# Substitutions in a minibinder against uridylate kinase

The binder covers a mostly helical surface of uridylate kinase from Methylobacteriaceae. Alanines, phenylalanines and a methionine give this surface a nonpolar character, with arginines and acidic residues among them.

Target sequence: MTTILKIGGSLESDRARLRALLAEVAQGVHGRCIVVPGGGAFAEAVRAAQIRDGFDDAEAHRRALDAMGRMAAFFCDLEPRLVRSVEPWADTATASVWDPASLRAGQPEIPESWDVTSDSLALWLAARLRARRCVLVKSADAASEETPDALARRELVDAAFPTFAQRYGGPIAIWGPTRRVTLQQQRVAA

The 66-residue minibinder meets it mainly through its second and third helices.

Starting binder sequence: MKESTEKRLRKLLRKEYKAGKITEQIKDDVMAMIEVGASAKVIMRHVNLAAHNNEEFREKVKKILN

Computed backbone of the complex, before any changes:
């Protein structure tokens, strides 16, 4: 009965909102909860390094996983009651932040590209854990009837998000600054 | 950024790293951002995050980027 709570890297600049969300997780407001950090400014540094050094997208993806891990450490500094978890499918922590370091070795279901970032990885984790719901905290609101495809088209989420949303199959919510909405489910055409 | 600002920031990064006050990762990340022409705002946001436990360093960078 786990809630996946993805907190976008842009919230690093909205420190009050970020601290409040992390405190709710630590206090058990959402039950068993795993925070998925975005890469934030750390991922921006990976993009700069890629422009400078020319490594391929697969390497960039792996460095973006490291960026998420650095953000996880930052979240744990802000809220020390949270447990940093590398393998959340193997631990029993009730309030944790995912460090996706173990994904560096590769997963068959995860393309190693900029199309797959923390939004899609949050859904991958939600599917693996059969999470009760996956919540994505964003700096902008979603419309009440938006689908995963619509969100990807307007770049509120990463490009692979609709694929991972379908694989997860459970409830997905967007928590914007003024609205909290549950996304309209996508149905498999076949 | 102005070339003089970039030069001053590079000098600070080397000095602070040599003194053990910042990690190699912070030095390398900010060097890469300078090299690709990232704005002062982008660089300062990164420093505020990466060095959140190092107020002295953050203030030194802020002074150079102002």
């Amino acid at each position: 009965m786990t809630t996946i709570l993805k907190i976008g890297g842009s919230l690093e600049s909205d420190r009050a909102r970020l601290r409040a969300l992390l405190a709710e997780v630590a206090q058990g407001v959402h039950g068993r909860c795993i925070v998925v950090p975005g890469g934030g400014a750390f991922a921006e540094a990976v993009r700069a390094a890629q422009i400078r050094d020319g490594f391929d997208d697969a390497e960039a993806h792996r460095r973006a996983l490291d960026a998420m891990g650095r953000m996880a450490a930052f979240f744990c500094d802000l809220e020390p009651r949270l447990v940093r978890s590398v393998e959340p499918w193997a631990d029993t922590a009730t309030a944790s932040v995912w460090d996706p370091a173990s994904l560096r070795a590769g997963q068959p279901e995860i393309p190693e590209s900029w199309d797959v970032t923390s939004d899609s990885l949050a859904l991958w984790l939600a599917a693996r854990l059969r999470a009760r719901r996956c919540v994505l905290v964003k700096s902008a609101d979603a419309a009440s009837e938006e689908t995963p495809d619509a969100l990807a088209r307007r770049e509120l989420v990463d490009a692979a998000f609709p694929t991972f949303a379908q694989r997860y199959g459970g409830p997905i919510a967007i928590w914007g600054p003024t609205r909290r909405v549950t996304l309209q489910q996508q149905r498999v055409a076949a | 950024m102005k070339e003089s600002t970039e030069k001053r920031l590079r000098k600070l990064l080397r000095k602070e790293y040599k003194a053990g006050k910042i990690t190699e990762q912070i030095k390398d990340d900010v060097m890469a951002m300078i090299e690709v022409g990232a704005s002062a705002k982008v660089i300062m946001r990164h420093v505020n995050l990466a060095a959140h436990n190092n107020e002295e360093f953050r203030e030194k960078v802020k002074k150079i980027l102002n």

All structures here are computer models, and all effects on binding are predicted from them rather than measured. Each round alters the baseline, meaning the best design up to that point.

## Round 1: D29W and H46Y

Binder Asp29, in helix 2, touches target Ala45 and forms a salt bridge with Arg70. Binder His46, in helix 3, rests on target Phe42 and hydrogen-bonds to the backbone of Ala41. What happens when they become tryptophan and tyrosine?

Result: The pair scores far below the baseline. The variant cannot be placed reliably on the target, and neither substitution can be singled out as the cause.

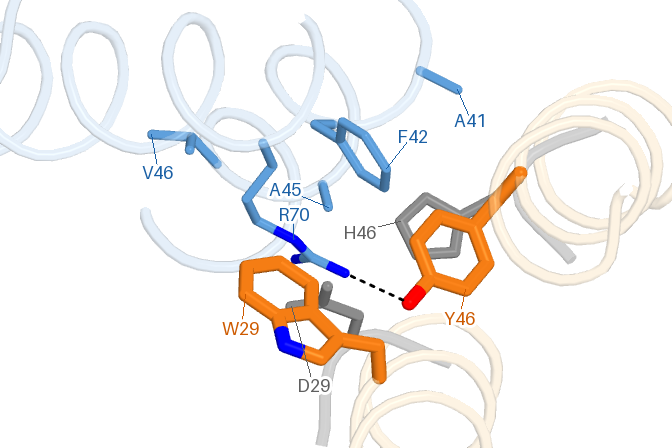
D29W and H46Y near target Phe42, Ala45 and Arg70, with old side chains in gray, new ones in orange and target residues in blue. Each close-up shows one of several predicted models, with close polar atoms joined by dashes; the text counts only contacts that most of the models share.

## Round 2: M33F

Binder Met33, in helix 2, only grazes target Ala48. How does phenylalanine fare there?

Result: Predicted affinity decreases sharply, and no dependable bound structure emerges. A rigid ring may be harder to accommodate in this setting than flexible methionine.

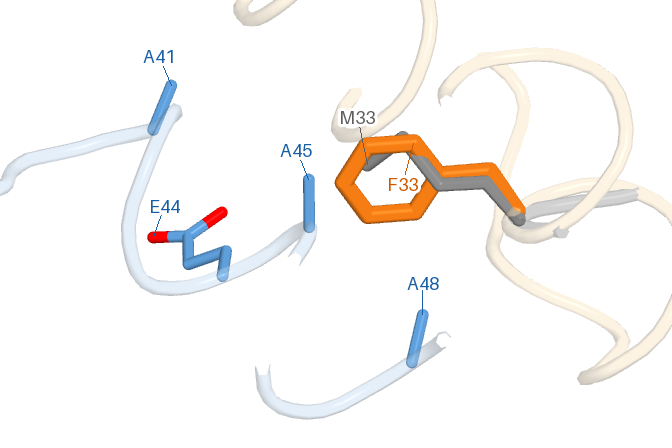
M33F, overlaid on the baseline pose, near target Glu44, Ala45 and Ala48.

## Round 3: A50I and H52W

Binder Ala50, in helix 3, sits against target Phe42. In the following loop, binder His52 lies against target Phe74 and Asp77, hydrogen-bonding to the latter. What do isoleucine and tryptophan do in their places?

Result: Together they are computed to be strongly unfavorable, leaving the binder's position uncertain. Crowding or a lost hydrogen bond could be responsible.

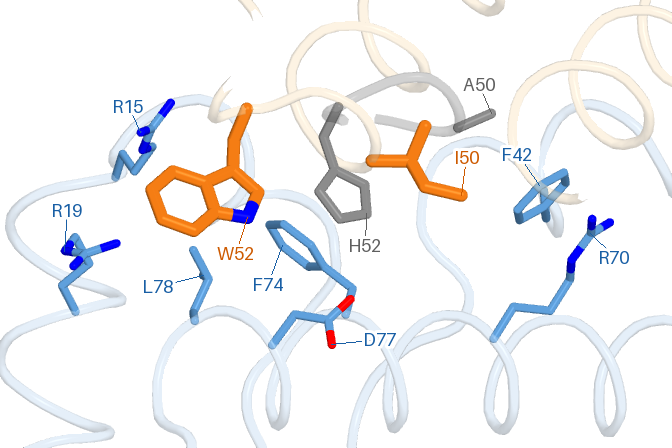
A50I and H52W near target Phe42, Phe74 and Asp77.

## Round 4: R45K

Binder Arg45, in helix 3, makes a salt bridge with target Glu12 and touches Ala41. How does lysine compare?

Result: Predicted binding is greatly reduced, with no trustworthy model of the complex. Since lysine keeps the charge, arginine's reach or its broader hydrogen-bonding group probably matters.

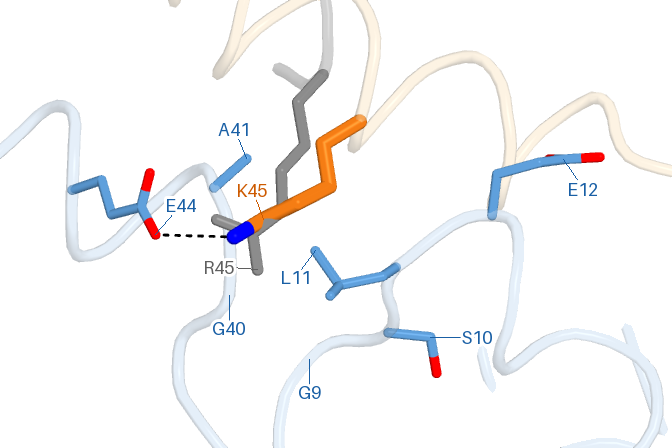
R45K near target Gly9, Glu12 and Ala41.

## Round 5: Q25R

Binder Gln25, in helix 2, leans on target Arg70. What follows when it becomes arginine?

Result: The substitution is predicted to be very harmful. The bound arrangement is unresolved, but repulsion from target Arg70 is a plausible cause.

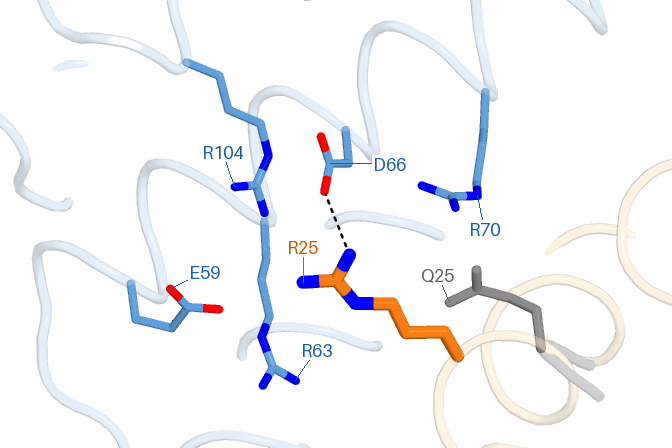
Q25R near target Arg63, Asp66 and Arg70.

## Round 6: D28L

Binder Asp28, in helix 2, has only glancing contact with target Arg52. What is the effect of leucine?

Result: Predicted binding is essentially unchanged, and the baseline keeps Asp28. Leucine hardly reaches target Arg52 either, suggesting a peripheral position.

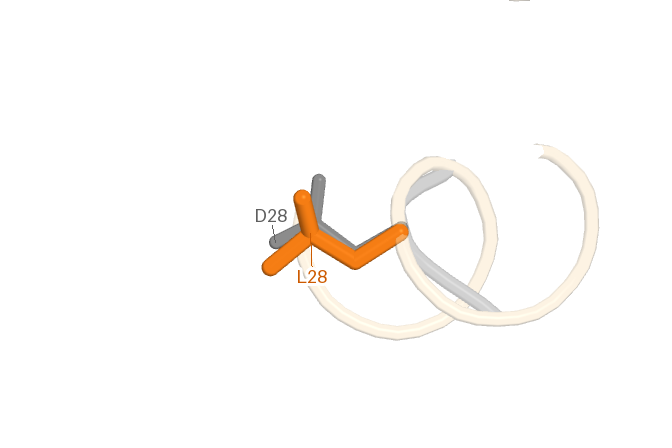
D28L, with no target residue close enough to draw.

## Round 7: E35D

Binder Glu35, in helix 2, rests against target Arg52. What happens when it is shortened to aspartate?

Result: Predicted affinity increases, and E35D joins the baseline. Asp35 keeps the contact and adds a salt bridge to target Arg52, while binder Ala32 loses its close packing against that arginine. The shorter side chain probably holds its carboxylate in a better place for pairing.

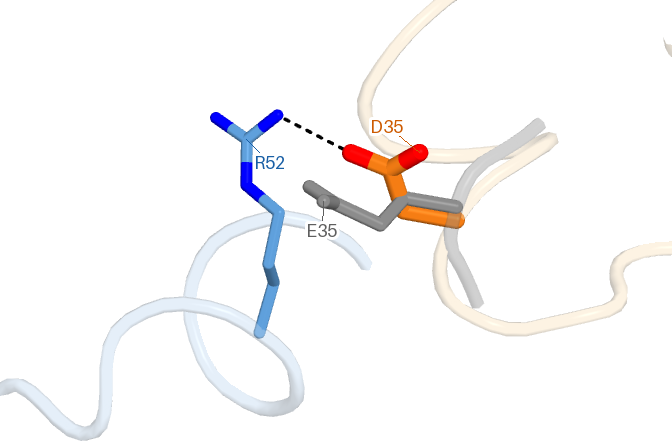
E35D beside target Arg52.

## Round 8: D35M and R45K

Binder Asp35 pairs with target Arg52. Binder Arg45 pairs with target Glu12, touches Ala41 and now hydrogen-bonds to the backbone of Gly9. How do methionine and lysine perform in their places?

Result: The variant scores far below the baseline and finds no convincing placement. Methionine cannot form a salt bridge, though round 4 suggests that R45K could account for the drop by itself.

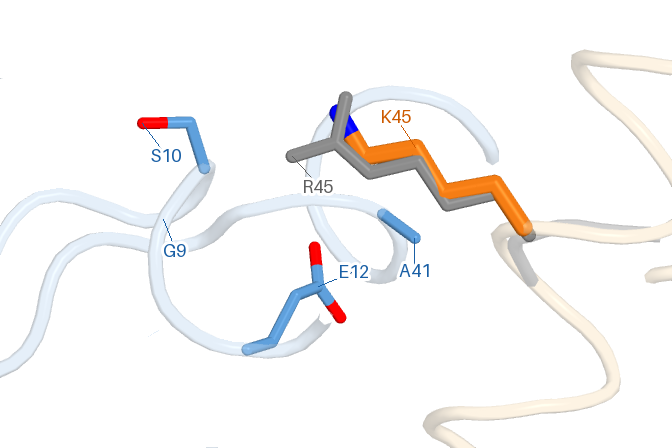
R45K, overlaid on the baseline pose, near target Gly9, Glu12 and Ala41.

## Round 9: M33F

With Asp35 in place, binder Met33 brushes target Ala45 and Ala48. What does phenylalanine do on this baseline?

Result: It is again computed to be strongly unfavorable, without a reliable complex to inspect. E35D alone evidently does not make the ring acceptable.

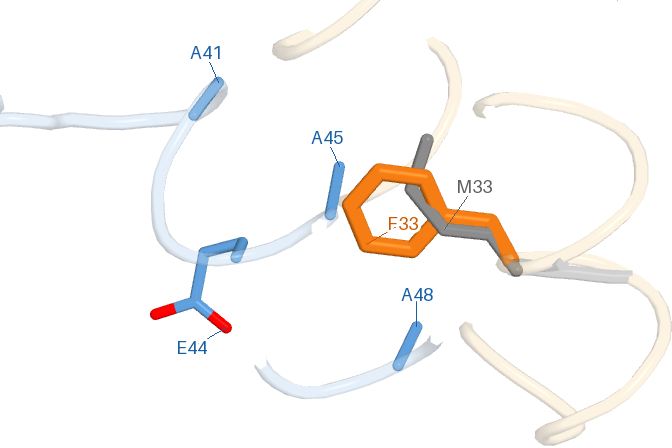
M33F, laid onto the baseline pose, near target Ala41, Glu44, Ala45 and Ala48.

## Round 10: M33F and V42M

Binder Met33 brushes target Ala45 and Ala48, while binder Val42, in helix 3, has no consistent target contact. What happens when they become phenylalanine and methionine together?

Result: Predicted binding is improved, and both substitutions are carried forward. Phe33 lies across target Glu44, Ala45 and Ala48, where the small alanines plausibly leave room for a ring, and binder Met42 also reaches target Glu44. Only V42M separates this variant from round 9, so the longer, unbranched methionine may help seat the ring. V42M is not tested alone, which leaves the ring's own contribution uncertain.

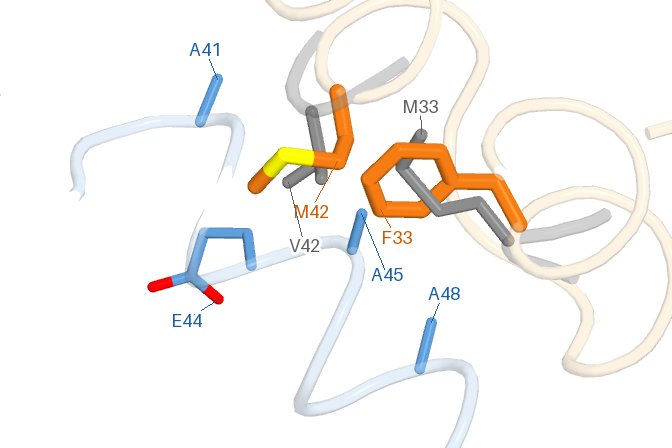
M33F and V42M near target Glu44, Ala45 and Ala48.

## Round 11: Q25Y and F33N

Binder Gln25 contacts target Arg70, and binder Phe33 covers target Glu44, Ala45 and Ala48. How do tyrosine and asparagine compare?

Result: Predicted affinity decreases steeply. Tyr25 only skims target Arg70, and Asn33 scarcely reaches target Ala45 and Ala48. Looser packing at either position could explain the loss.

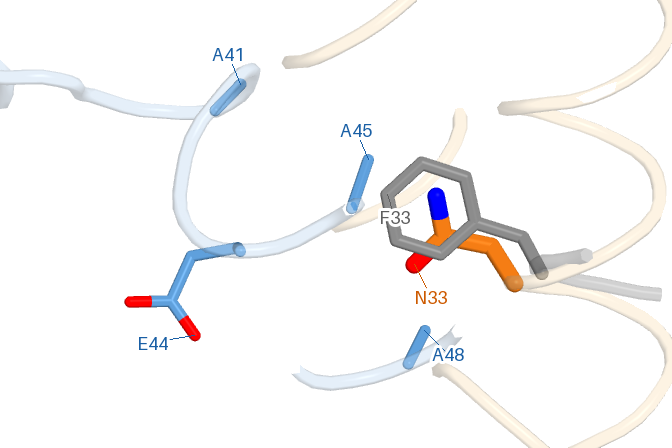
F33N near target Glu44, Ala45 and Ala48.

## Round 12: A32L and F33L

Binder Ala32, in helix 2, lightly touches target Ala48, Ala49 and Arg52, while its neighbor Phe33 covers target Glu44, Ala45 and Ala48. What if both become leucine?

Result: The pair is predicted to be very harmful, and the modelled placement is unreliable. Added bulk at binder position 32, loss of the ring, or both may be to blame.

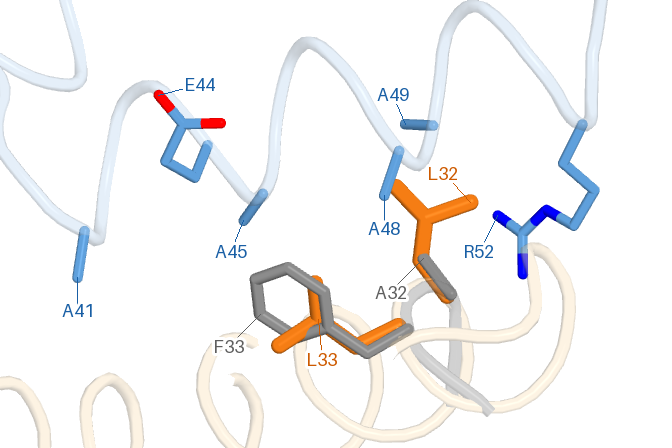
A32L and F33L, overlaid on the baseline pose, near target Ala45, Ala48 and Arg52.

## Round 13: A32R

What happens when binder Ala32, just within reach of target Ala48, Ala49 and Arg52, becomes arginine?

Result: The variant scores below the baseline. Arg32 presses against target Ala49 and Arg52 and forms a salt bridge with target Asp53, but it brings a positive charge close to Arg52. Elsewhere, binder Arg45 gains packing against target Glu12, while binder His46 loses it against target Ala41. The repulsion and the lost contact may outweigh the gains.

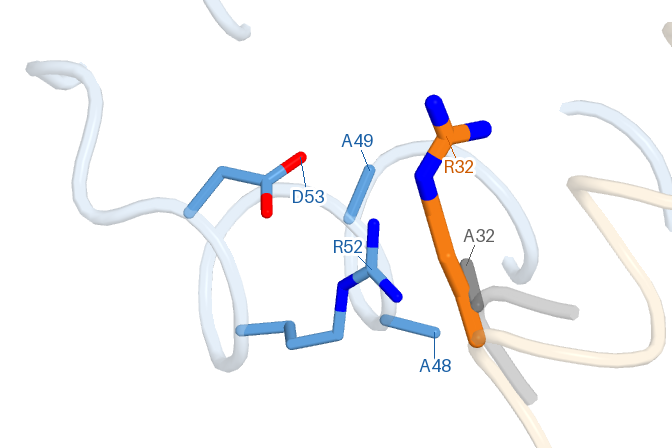
A32R near target Ala49, Arg52 and Asp53.

## Round 14: L49F

Binder Leu49, in helix 3, nestles among target Glu12, Ala41, Phe42, Met71 and Phe74. How does phenylalanine fare in this largely nonpolar pocket?

Result: Predicted binding is greatly reduced. The ring picks up target Leu11, Ser13 and Leu18 but gives up Ala41 and Phe42, and binder His46 also loses its packing against target Ala41. The larger side chain seems to sit differently, disturbing the fit of helix 3.

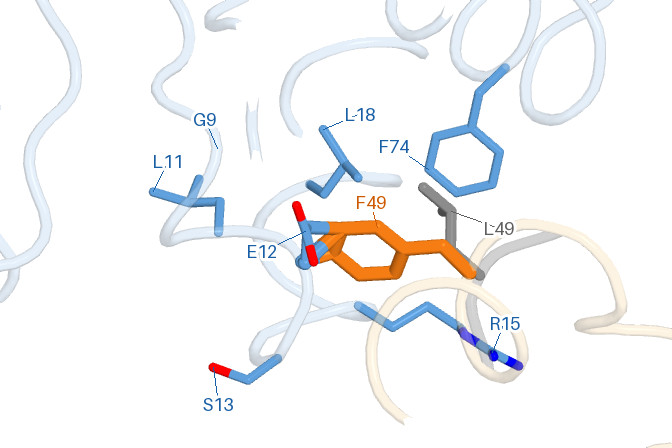
L49F, with the old binder laid onto the new pose, near target Leu11, Ser13, Leu18 and Phe74.

## Round 15: M31E

Binder Met31, in helix 2, makes marginal contact with target Arg52. What does glutamate do there?

Result: It is predicted to be harmless but brings no clear gain, so Met31 stays. Glu31 only grazes target Arg52 and appears poorly placed for a salt bridge.

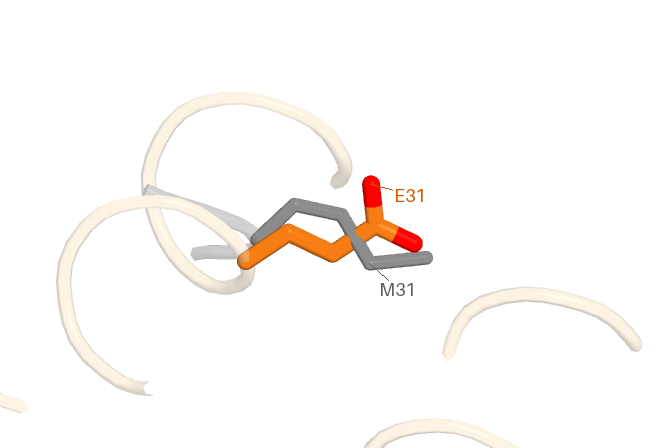
M31E, with no target residue near enough to show.

## Round 16: A32M

How does uncharged, flexible methionine compare with binder Ala32, which lightly touches target Ala48, Ala49 and Arg52?

Result: The substitution is computed to be unfavorable. Met32 lies against those residues and target Ala45, but packing is lost between binder Asp29 and target Ala45, and between binder His46 and target Ala41. As with arginine, bulk here may disturb contacts elsewhere.

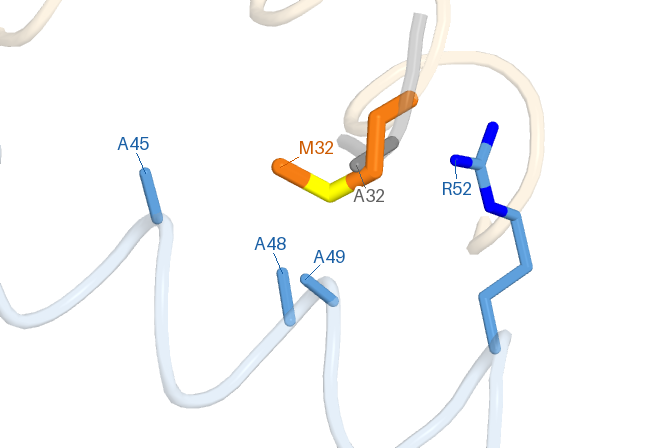
A32M near target Ala45, Ala48, Ala49 and Arg52.

## Round 17: H46Y

In the current baseline, binder His46 rests on target Ala41 and Phe42. What happens when it alone becomes tyrosine?

Result: H46Y is predicted to be helpful and is kept. Tyr46 retains those contacts, adds target Ala45 and hydrogen-bonds to target Arg70, while binder Arg45 gains packing against target Glu12. A longer, hydroxyl-tipped aromatic side chain seems to suit a nonpolar patch with an arginine at its edge. The outcome of round 1 may therefore reflect D29W or the different baseline.

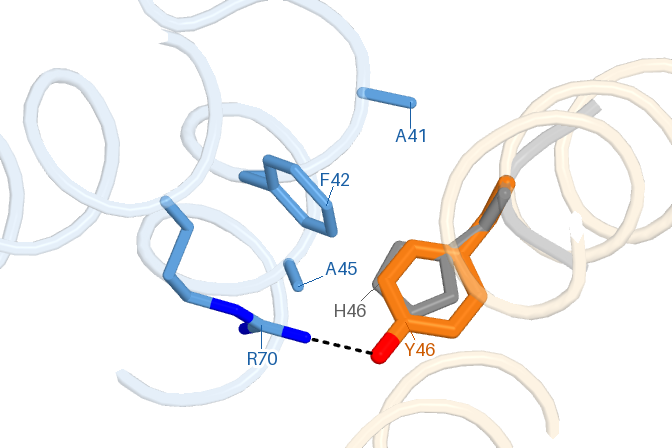
H46Y near target Ala41, Phe42, Ala45 and Arg70.

## The final design: M33F, E35D, V42M and H46Y

The best design of the series carries these four substitutions. It scores far above the start, and its interface is modelled with confidence.

Final binder sequence: MKESTEKRLRKLLRKEYKAGKITEQIKDDVMAFIDVGASAKMIMRYVNLAAHNNEEFREKVKKILN

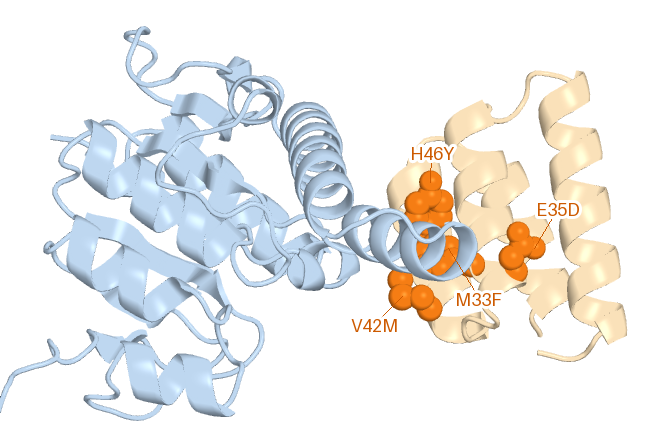
The whole final complex, with the target in pale blue, the binder in pale orange and side chains that differ from the start as orange spheres.

## What does this target want from a binder?

On binder helix 3, the predictions favor arginine at position 45 to pair with target Glu12, tyrosine at 46 to span target Phe42 and Arg70, and leucine at 49 for the pocket around target Met71 and Phe74. On helix 2, they favor a short acidic side chain at 35, facing target Arg52. Phenylalanine at 33 suits target Ala45 and Ala48 when binder Met42 accompanies it.

The best design also keeps binder Gln25 and Asp29 against target Arg70, binder Val36 against target Ile51, binder Ala50 against target Phe42, and binder His52 against target Asp77. Of these, only Gln25 is tested individually. Binder positions 28 and 31 tolerate the substitutions tried.

In the binder, the predictions argue against arginine at 25, bulky side chains at 32, lysine at 45, phenylalanine at 49, and Phe33 combined with Val42. They favor new contacts that leave the packing around target Ala41 and Phe42 intact.